Target, a predicted Fe-Mo cluster-binding protein of the NifX family from Pseudomonadota: MKVGSLKIGVSSQNFRTVTGHAGKGRRFMVYETYDGSEIQELERLDLPKEMALHEWNGQGEHPLFELDYLITGGCGEGFVRKMGSRGVMVRATAETDPVTAVKALLSNTLPPAAPHEHDHEHHDGHDHH

Starting antibody Fv: VH: QVQLQESGPGLVKPSETLSLTCTVSGFSSPLEFFHWVRQAPGKGLEWLGVIDAQGQTLYNTPFTSRLTISVDTSKNQFSLKLSSVTAADTAVYYCARVQLSDGVHWGQGTLVTVSS VL: EIVLTQSPDFQSVTPKEKVTITCRASQSVNKSLHWYQQKPDQSPKLLIKHASQLVSGIPSRFSGSGSGTDFTLTINSLEAEDAATYYCQQGKNSPLTFGQGTKLEIK

Co-folded model of the target and the binder:
Amino acid sequence: MKVGSLKIGVSSQNFRTVTGHAGKGRRFMVYETYDGSEIQELERLDLPKEMALHEWNGQGEHPLFELDYLITGGCGEGFVRKMGSRGVMVRATAETDPVTAVKALLSNTLPPAAPHEHDHEHHDGHDHH
Amino acid sequence: QVQLQESGPGLVKPSETLSLTCTVSGFSSPLEFFHWVRQAPGKGLEWLGVIDAQGQTLYNTPFTSRLTISVDTSKNQFSLKLSSVTAADTAVYYCARVQLSDGVHWGQGTLVTVSS
Amino acid sequence: EIVLTQSPDFQSVTPKEKVTITCRASQSVNKSLHWYQQKPDQSPKLLIKHASQLVSGIPSRFSGSGSGTDFTLTINSLEAEDAATYYCQQGKNSPLTFGQGTKLEIK
Repeated sequence: MKVGSLKIGVSSQNFRTVTGHAGKGRRFMVYETYDGSEIQELERLDLPKEMALHEWNGQGEHPLFELDYLITGGCGEGFVRKMGSRGVMVRATAETDPVTAVKALLSNTLPPAAPHEHDHEHHDGHDHH
Repeated sequence: QVQLQESGPGLVKPSETLSLTCTVSGFSSPLEFFHWVRQAPGKGLEWLGVIDAQGQTLYNTPFTSRLTISVDTSKNQFSLKLSSVTAADTAVYYCARVQLSDGVHWGQGTLVTVSS
Repeated sequence: EIVLTQSPDFQSVTPKEKVTITCRASQSVNKSLHWYQQKPDQSPKLLIKHASQLVSGIPSRFSGSGSGTDFTLTINSLEAEDAATYYCQQGKNSPLTFGQGTKLEIK
């Protein structure tokens, strides 16, 4: 059982906002907390292309598997299963500020991912993926 | 003081579903994790899975097709359902609460026997 | 799956003696290794977290050491109440796993 601290990653390809597509992503902000009241930012992950989980060869250790939680704007079910098999809980959210998202996770107020109307607005270009 | 208590039938027939409830003294923090662990008579401890206060679960691989862990925060309860049981599922079942600052608290355990 | 192998499986010891129990992981768990005590007909009780951190309320005769794959639980002056089965548990990878247990018996 995990005791002590939590490590919380945030999918953030620009290192400013929560971004989606976590399985293809290479950049993650990392936070640590011991009691949920203070959050310390740790070294960010800026992974090589071959270390995005979509591209990763599956051999050995991976920095994302050191996390307890990963917050993302969105990801596929295969990503959730792969992370879960290594003990990482994945949360998708509509929150766009990384620190706000981490605090909301810790207070059980993290909003769900925004409904993404896959093909609902068709291909007219006013939604982005 | 008692923080966790397992409850449920002590006898379950083969092929049926084992169903247990763990009642907790309260859900006071989202930094809490609730585990199910079992111990066959005379054997070691086996981790079954975990649920957080938001309902996210992780399951031990052999159990992914048979095991469901759920939480009901309005009742201060989390539960285990294990389908298609056999004699190999006979064990003492423990619920456990992991609090980030306070460590691990265990229920007293409840024996479930799988027998015709 | 990370397999934890404890040694010995069983040990009969005299009070006030030093007891050493080992746990070896099949792959590195860094410091994510915890020790539990289980007395007969009781639930497990956490003694040591993160390889070496003594849990509040646990007697100072208990200590833990190690990192990576090799870990040790030490009881520096055994008391009669320490008769129990001891388990190591890794929290690095799912599934979480326990060692097979070490039973301590008082002579």

The site comprised the target's N-terminal tail, strand residues Leu6, Tyr69 and Met89 to Arg91, the stretch from Leu105 to Asn108, and an acidic patch around Glu66. Residues are numbered sequentially along each chain, not by an antibody scheme. All structures and binding changes came from computational prediction, and none was measured.

## Variant 1

Heavy-chain Val104Ala and light-chain Gln89Lys replaced two residues touching target Met1, whose backbone the glutamine also hydrogen-bonded. With these mutations, the antibody was predicted to bind far less tightly than the parent sequence (the best design so far). It could not be placed reliably. A smaller side chain and an added charge may have spoiled the pocket around target Met1.

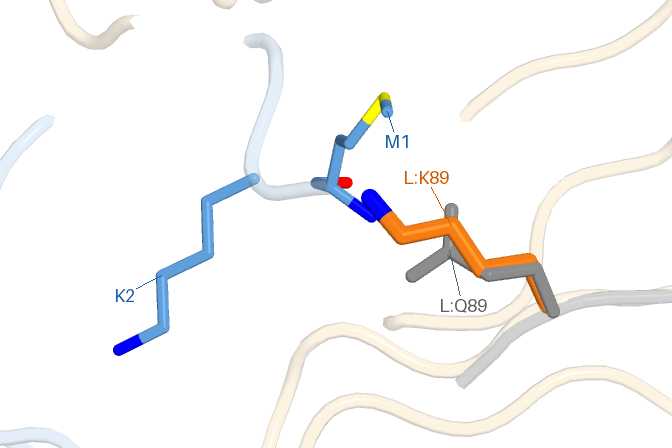
Light-chain Gln89Lys overlaid on the parent's pose near target Met1 and Lys2, with the old side chain gray, the new one orange and target residues blue. In every panel, a dashed line is a polar contact in that particular model; the discussion ignores those that don't recur across predictions.

## Variant 2

Heavy-chain Leu31Tyr/Phe33Trp enlarged two residues lying against target Leu6, the leucine also touching target Leu106 and the phenylalanine target Tyr69. The predicted binding outlook was neutral, and the parent was kept. The tyrosine added hydrogen bonds to the target backbone at Asp35 and Gly36, and the tryptophan bonded to target Tyr69. Heavy-chain Gln54 lost its hydrogen bond to target Asn108, possibly offsetting these gains.

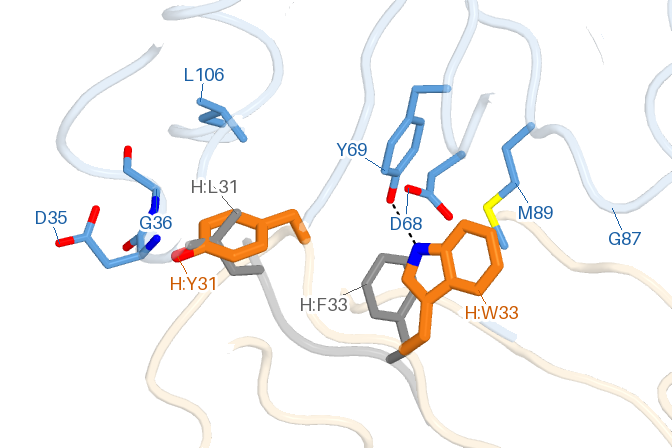
Heavy-chain Leu31Tyr/Phe33Trp with target Asp35, Gly36, Tyr69 and Leu106.

## Variant 3

Heavy-chain Phe33Met removed the ring beside target Leu6 and Tyr69, and light-chain Lys92Arg altered a salt-bridge partner of target Glu66. The pair made predicted binding neither tighter nor looser and was dropped. Methionine still touched target Tyr69 and arginine kept the bridge, so both probably served as adequate substitutes.

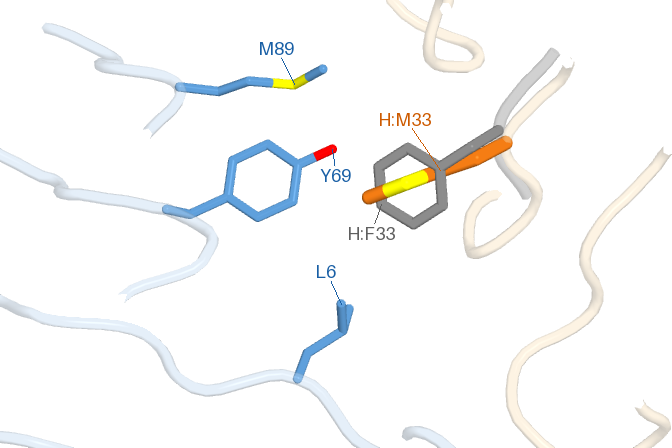
Heavy-chain Phe33Met with target Leu6, Tyr69 and Met89.

## Variant 4

This variant combined heavy-chain Leu100Gln and light-chain Gln89Met. The leucine had rested on target Gly4, Ser5, Leu6 and Tyr34, and the original glutamine had hydrogen-bonded to target Met1. The variant was predicted to be much the weaker binder, with no dependable bound arrangement. Making a hydrophobic contact polar, removing a hydrogen bond, or both could have been responsible.

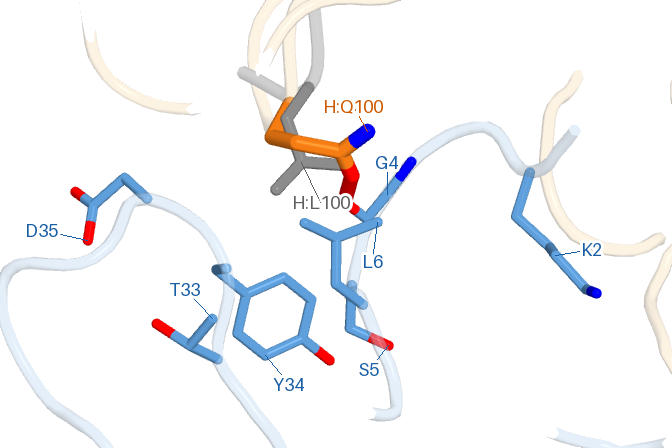
Heavy-chain Leu100Gln with target Gly4, Ser5, Leu6 and Tyr34.

## Variant 5

Heavy-chain Pro30Gly was paired with light-chain Gln53Glu. The proline had lain against target Leu106 to Asn108, while the glutamine had no consistent contact. With both mutations, the modelled antibody bound more tightly, and it became the parent sequence.

The glycine backbone hydrogen-bonded to target Asn108, and heavy-chain Leu31 gained a backbone-to-backbone bond with target Leu106. Removing proline's constraint may have let the loop settle. The glutamate made no consistent contact, though a contribution could not be excluded.

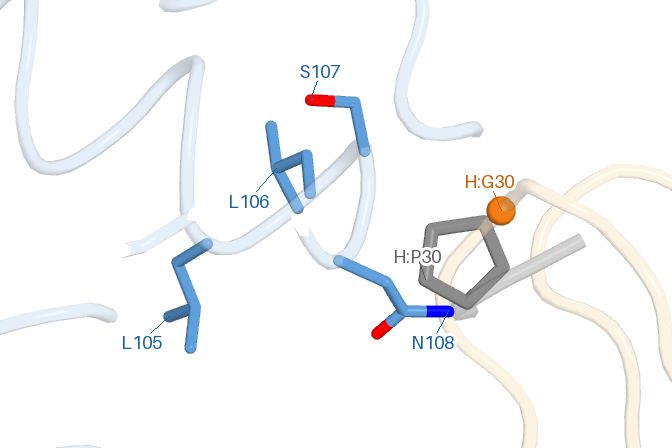
Heavy-chain Pro30Gly with target Leu105 to Asn108.

## Variant 6

Heavy-chain Asp52Leu/Val104Pro replaced an aspartate hydrogen-bonded to target Tyr69 and a valine touching target Met1. The computed outlook was strongly negative, and no trustworthy complex emerged. Leucine's side chain cannot hydrogen-bond, and proline may have distorted CDR-H3, but their effects were not separated.

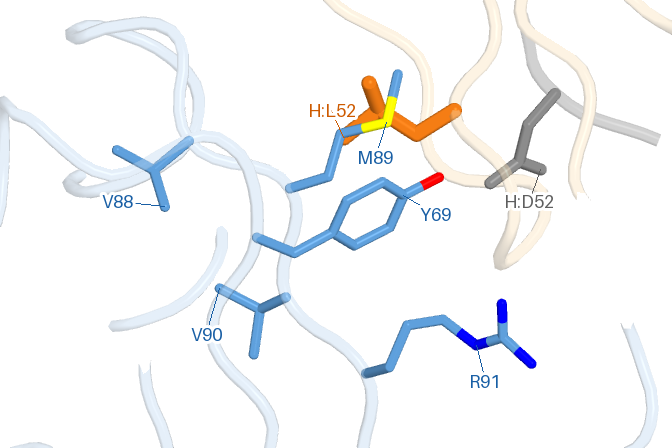
Heavy-chain Asp52Leu overlaid on the parent's pose near target Tyr69, Met89 and Arg91.

## Variant 7

In heavy-chain Leu31Pro/Ser101Ala, the outgoing leucine had touched target Tyr69 and Leu106, and the serine had grazed target Asp35. The mutations left expected binding about the same and were not kept. Proline lost the backbone bond but lay against target Leu6, Gly36 and Leu106, while alanine met target Asp35. The new packing may have compensated.

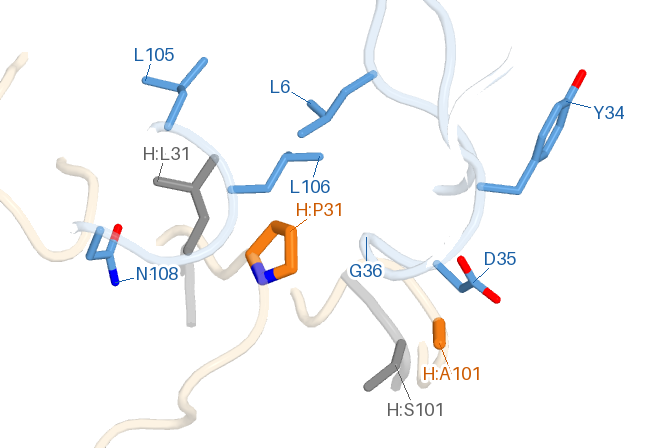
Heavy-chain Leu31Pro/Ser101Ala with target Leu6, Asp35, Gly36 and Leu106.

## Variant 8

Heavy-chain Leu58Ser/Ala96Ile changed a leucine covering target Gly84, Gly87 and Met89 and an alanine just within reach of target Met1. The variant was predicted to be neither stronger nor weaker, so the parent stayed. Serine only brushed the two glycines, whereas isoleucine pressed against target Met1. Either the changes cancelled or neither mattered much.

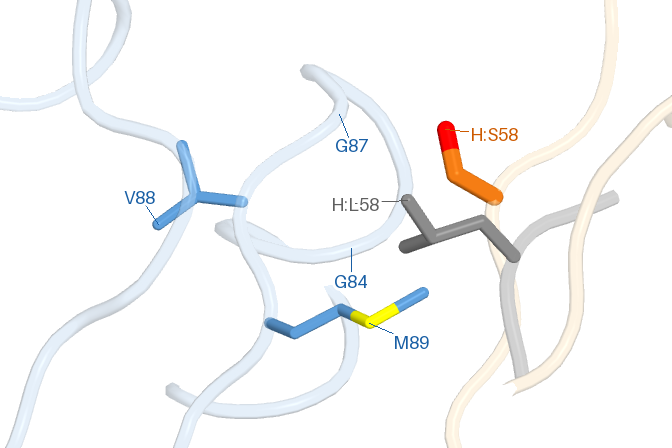
Heavy-chain Leu58Ser with target Gly84, Gly87 and Met89.

## Variant 9

Heavy-chain Ser28Met/Leu31Thr replaced a serine skimming target Asn108 and the leucine against target Tyr69 and Leu106. With this pair, the antibody was predicted to bind less tightly.

Methionine found no lasting partner, and threonine touched only target Leu106. The backbone bond to that residue passed to heavy-chain Gly30. Leucine, tyrosine and proline had each also reached target Leu6 or Tyr69, so threonine's poorer hydrophobic coverage was a plausible cause.

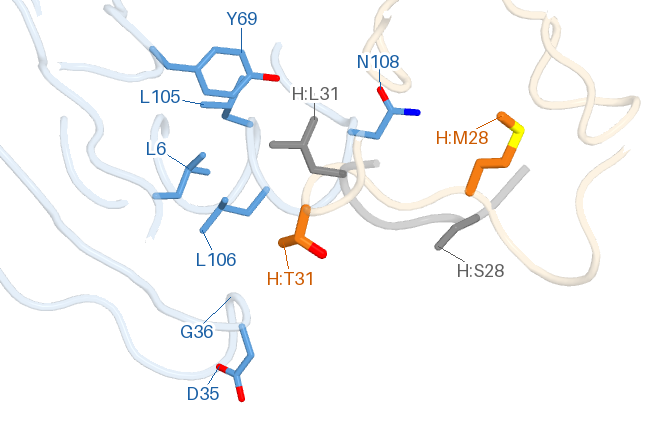
Heavy-chain Ser28Met/Leu31Thr with target Leu6, Tyr69, Leu106 and Asn108.

## Variant 10

Heavy-chain Leu58Phe changed the residue over target Gly84, Gly87 and Met89, and light-chain Lys49Glu reversed a charge in slight contact with target Val3. The predicted outlook was sharply negative. Phenylalanine lay on target Gly84, Val88 and Met89, and glutamate on target Val3, so the contacts did not explain the loss. Ring bulk or the charge reversal may have contributed.

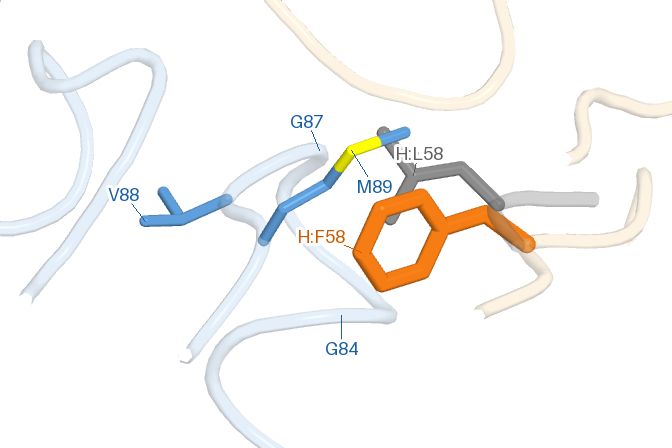
Heavy-chain Leu58Phe with target Gly84, Gly87, Val88 and Met89.

## Variant 11

Heavy-chain Phe33Arg/Asp52Asn altered the ring then touching target Leu6, Tyr69 and Met89 and the aspartate bonded to that tyrosine. The pair made predicted binding far looser, leaving the antibody's position uncertain. Tryptophan and methionine had been tolerated in place of the phenylalanine, suggesting that arginine's charge suited this hydrophobic patch poorly. Losing the carboxylate could also have been responsible.

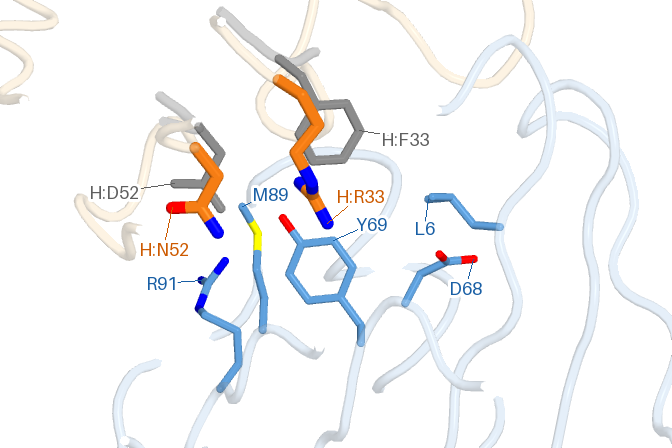
Heavy-chain Phe33Arg/Asp52Asn overlaid on the parent's pose near target Leu6, Tyr69 and Met89.

## Variant 12

Light-chain His34Ile/Lys92Asp removed a histidine that touched target Val3 and bonded to the target's Met1 backbone, plus the lysine bridging to target Glu66. In the prediction, the variant was neither the stronger nor the weaker binder, and it was set aside. Isoleucine kept only the valine contact, and aspartate merely grazed target Lys2. Both lost polar interactions were apparently dispensable.

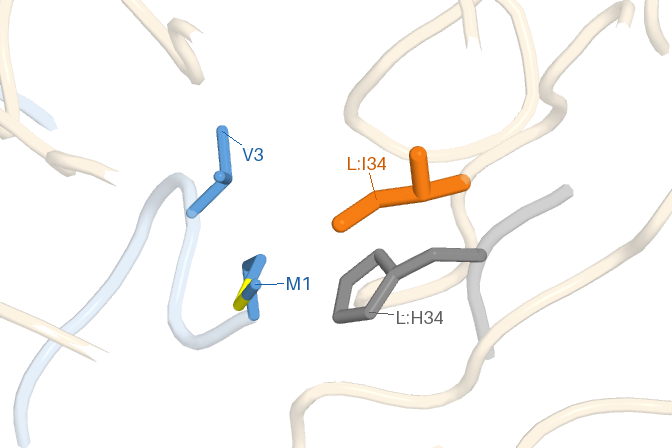
Light-chain His34Ile with target Met1 and Val3.

## Variant 13

Heavy-chain Gln54Asn/Leu58Val shortened a glutamine resting on target Arg91 and the leucine over target Gly84, Gly87 and Met89. With these mutations, the antibody was expected to bind more tightly, and it became the parent sequence.

Asparagine hydrogen-bonded to target Asn108, and valine stayed on target Gly87 and Met89. Heavy-chain Asp52 also reached that methionine, and light-chain His50 met target Tyr34. Together, the shorter side chains may have allowed a closer fit.

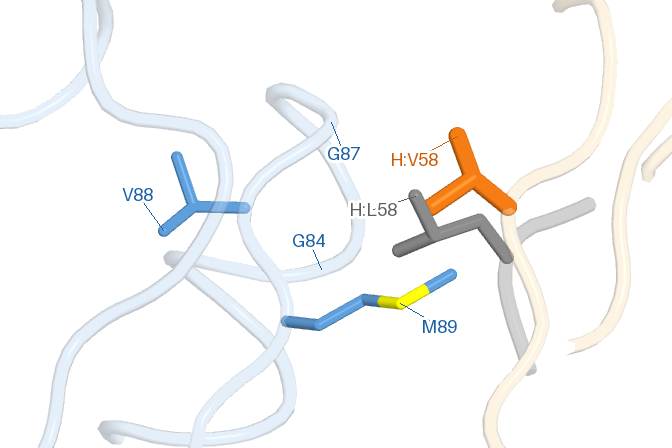
Heavy-chain Leu58Val with target Gly84, Gly87 and Met89.

## Variant 14

Heavy-chain Ala53Asn came with light-chain Asn93Lys. Both old residues had made only glancing contact, the alanine with target Asn108 and the asparagine with target Lys2 and Glu66. The computed outlook was positive, and this variant became the parent sequence.

The lysine formed salt bridges with target Glu61 and Glu66, while the new asparagine remained peripheral. Charge complementarity was the likelier explanation, although neither mutation was tried alone.

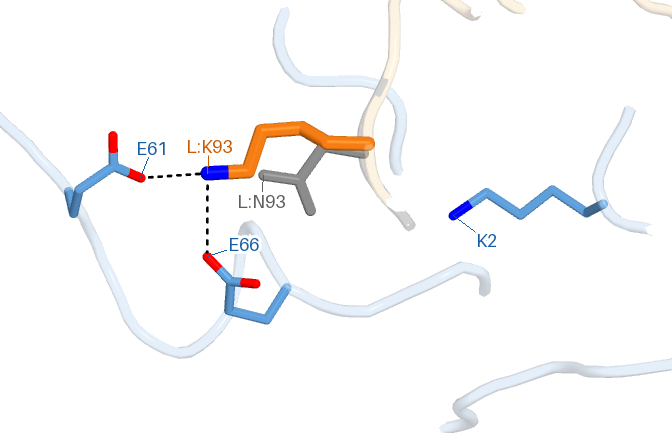
Light-chain Asn93Lys with target Lys2, Glu61 and Glu66.

## Variant 15

Heavy-chain Gly103Arg replaced a glycine grazing target Val3, and light-chain Lys92Thr replaced a lysine that bridged to target Glu66 and bonded through its backbone to target Lys2. The pair made modelled binding neither tighter nor looser, and the parent was retained.

Neither new residue held a consistent contact. Heavy-chain Asp102 gained contacts with target Val3 and Gly4, perhaps balancing tail contacts lost by heavy-chain Leu100 and Val104. The salt bridge again seemed unnecessary.

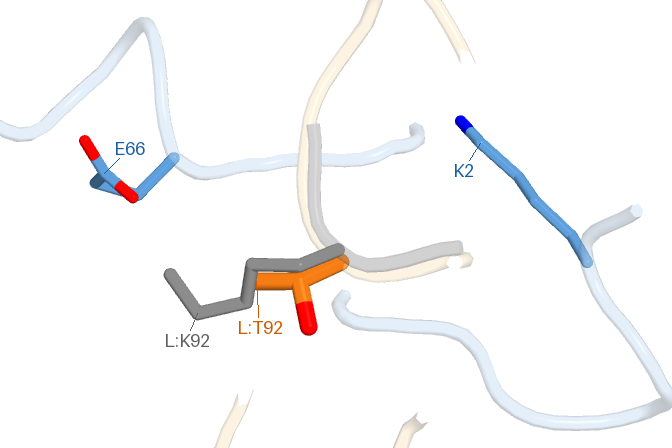
Light-chain Lys92Thr with target Lys2 and Glu66.

## Final design

Variant 14 was the best overall, with predicted binding far better than that of the starting antibody. It carried heavy-chain Pro30Gly/Ala53Asn/Gln54Asn/Leu58Val and light-chain Gln53Glu/Asn93Lys. In this complex, light-chain Glu53 hydrogen-bonded to target Tyr34.

Final sequence: VH: QVQLQESGPGLVKPSETLSLTCTVSGFSSGLEFFHWVRQAPGKGLEWLGVIDNNGQTVYNTPFTSRLTISVDTSKNQFSLKLSSVTAADTAVYYCARVQLSDGVHWGQGTLVTVSS VL: EIVLTQSPDFQSVTPKEKVTITCRASQSVNKSLHWYQQKPDQSPKLLIKHASELVSGIPSRFSGSGSGTDFTLTINSLEAEDAATYYCQQGKKSPLTFGQGTKLEIK

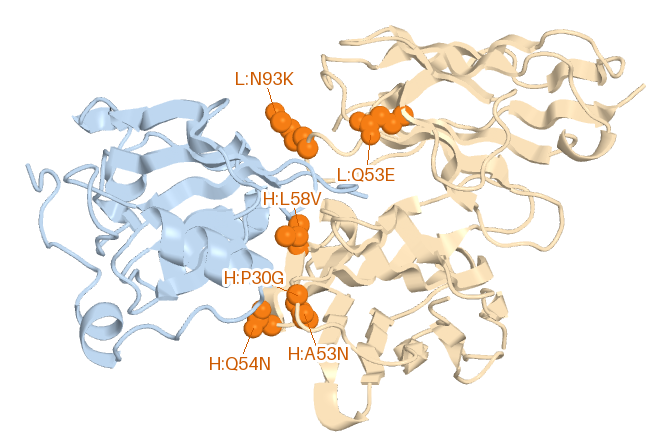
The final complex, with the target pale blue, the antibody pale orange and side chains that differ from the start as orange spheres.

## What the target wants from a binder

The predictions favored a mostly hydrophobic pocket for target Met1, lined by heavy-chain His35, Val98, Val104 and Trp106 and light-chain Leu96. Light-chain Gln89 and His50 hydrogen-bonded to the tail's backbone, and heavy-chain Leu100 covered target Gly4 and Leu6.

Around target Tyr69 and Leu106, they favored hydrophobic or aromatic side chains at heavy-chain positions 31 and 33, with heavy-chain Asp52 as a hydrogen-bond acceptor. Heavy-chain Gln56 held the target backbone at Val90. Predicted gains came with flexible Gly30, short polar Asn54 and compact Val58 in the heavy chain, and with light-chain Lys93 facing the acidic patch. Light-chain position 92 accepted basic, acidic and neutral residues.

Because all mutations came in pairs, individual assignments remained tentative. The predictions argued against disturbing light-chain Gln89 or heavy-chain Asp52, Leu100 and Val104, and against introducing heavy-chain Thr31, Arg33 or Phe58 or light-chain Glu49.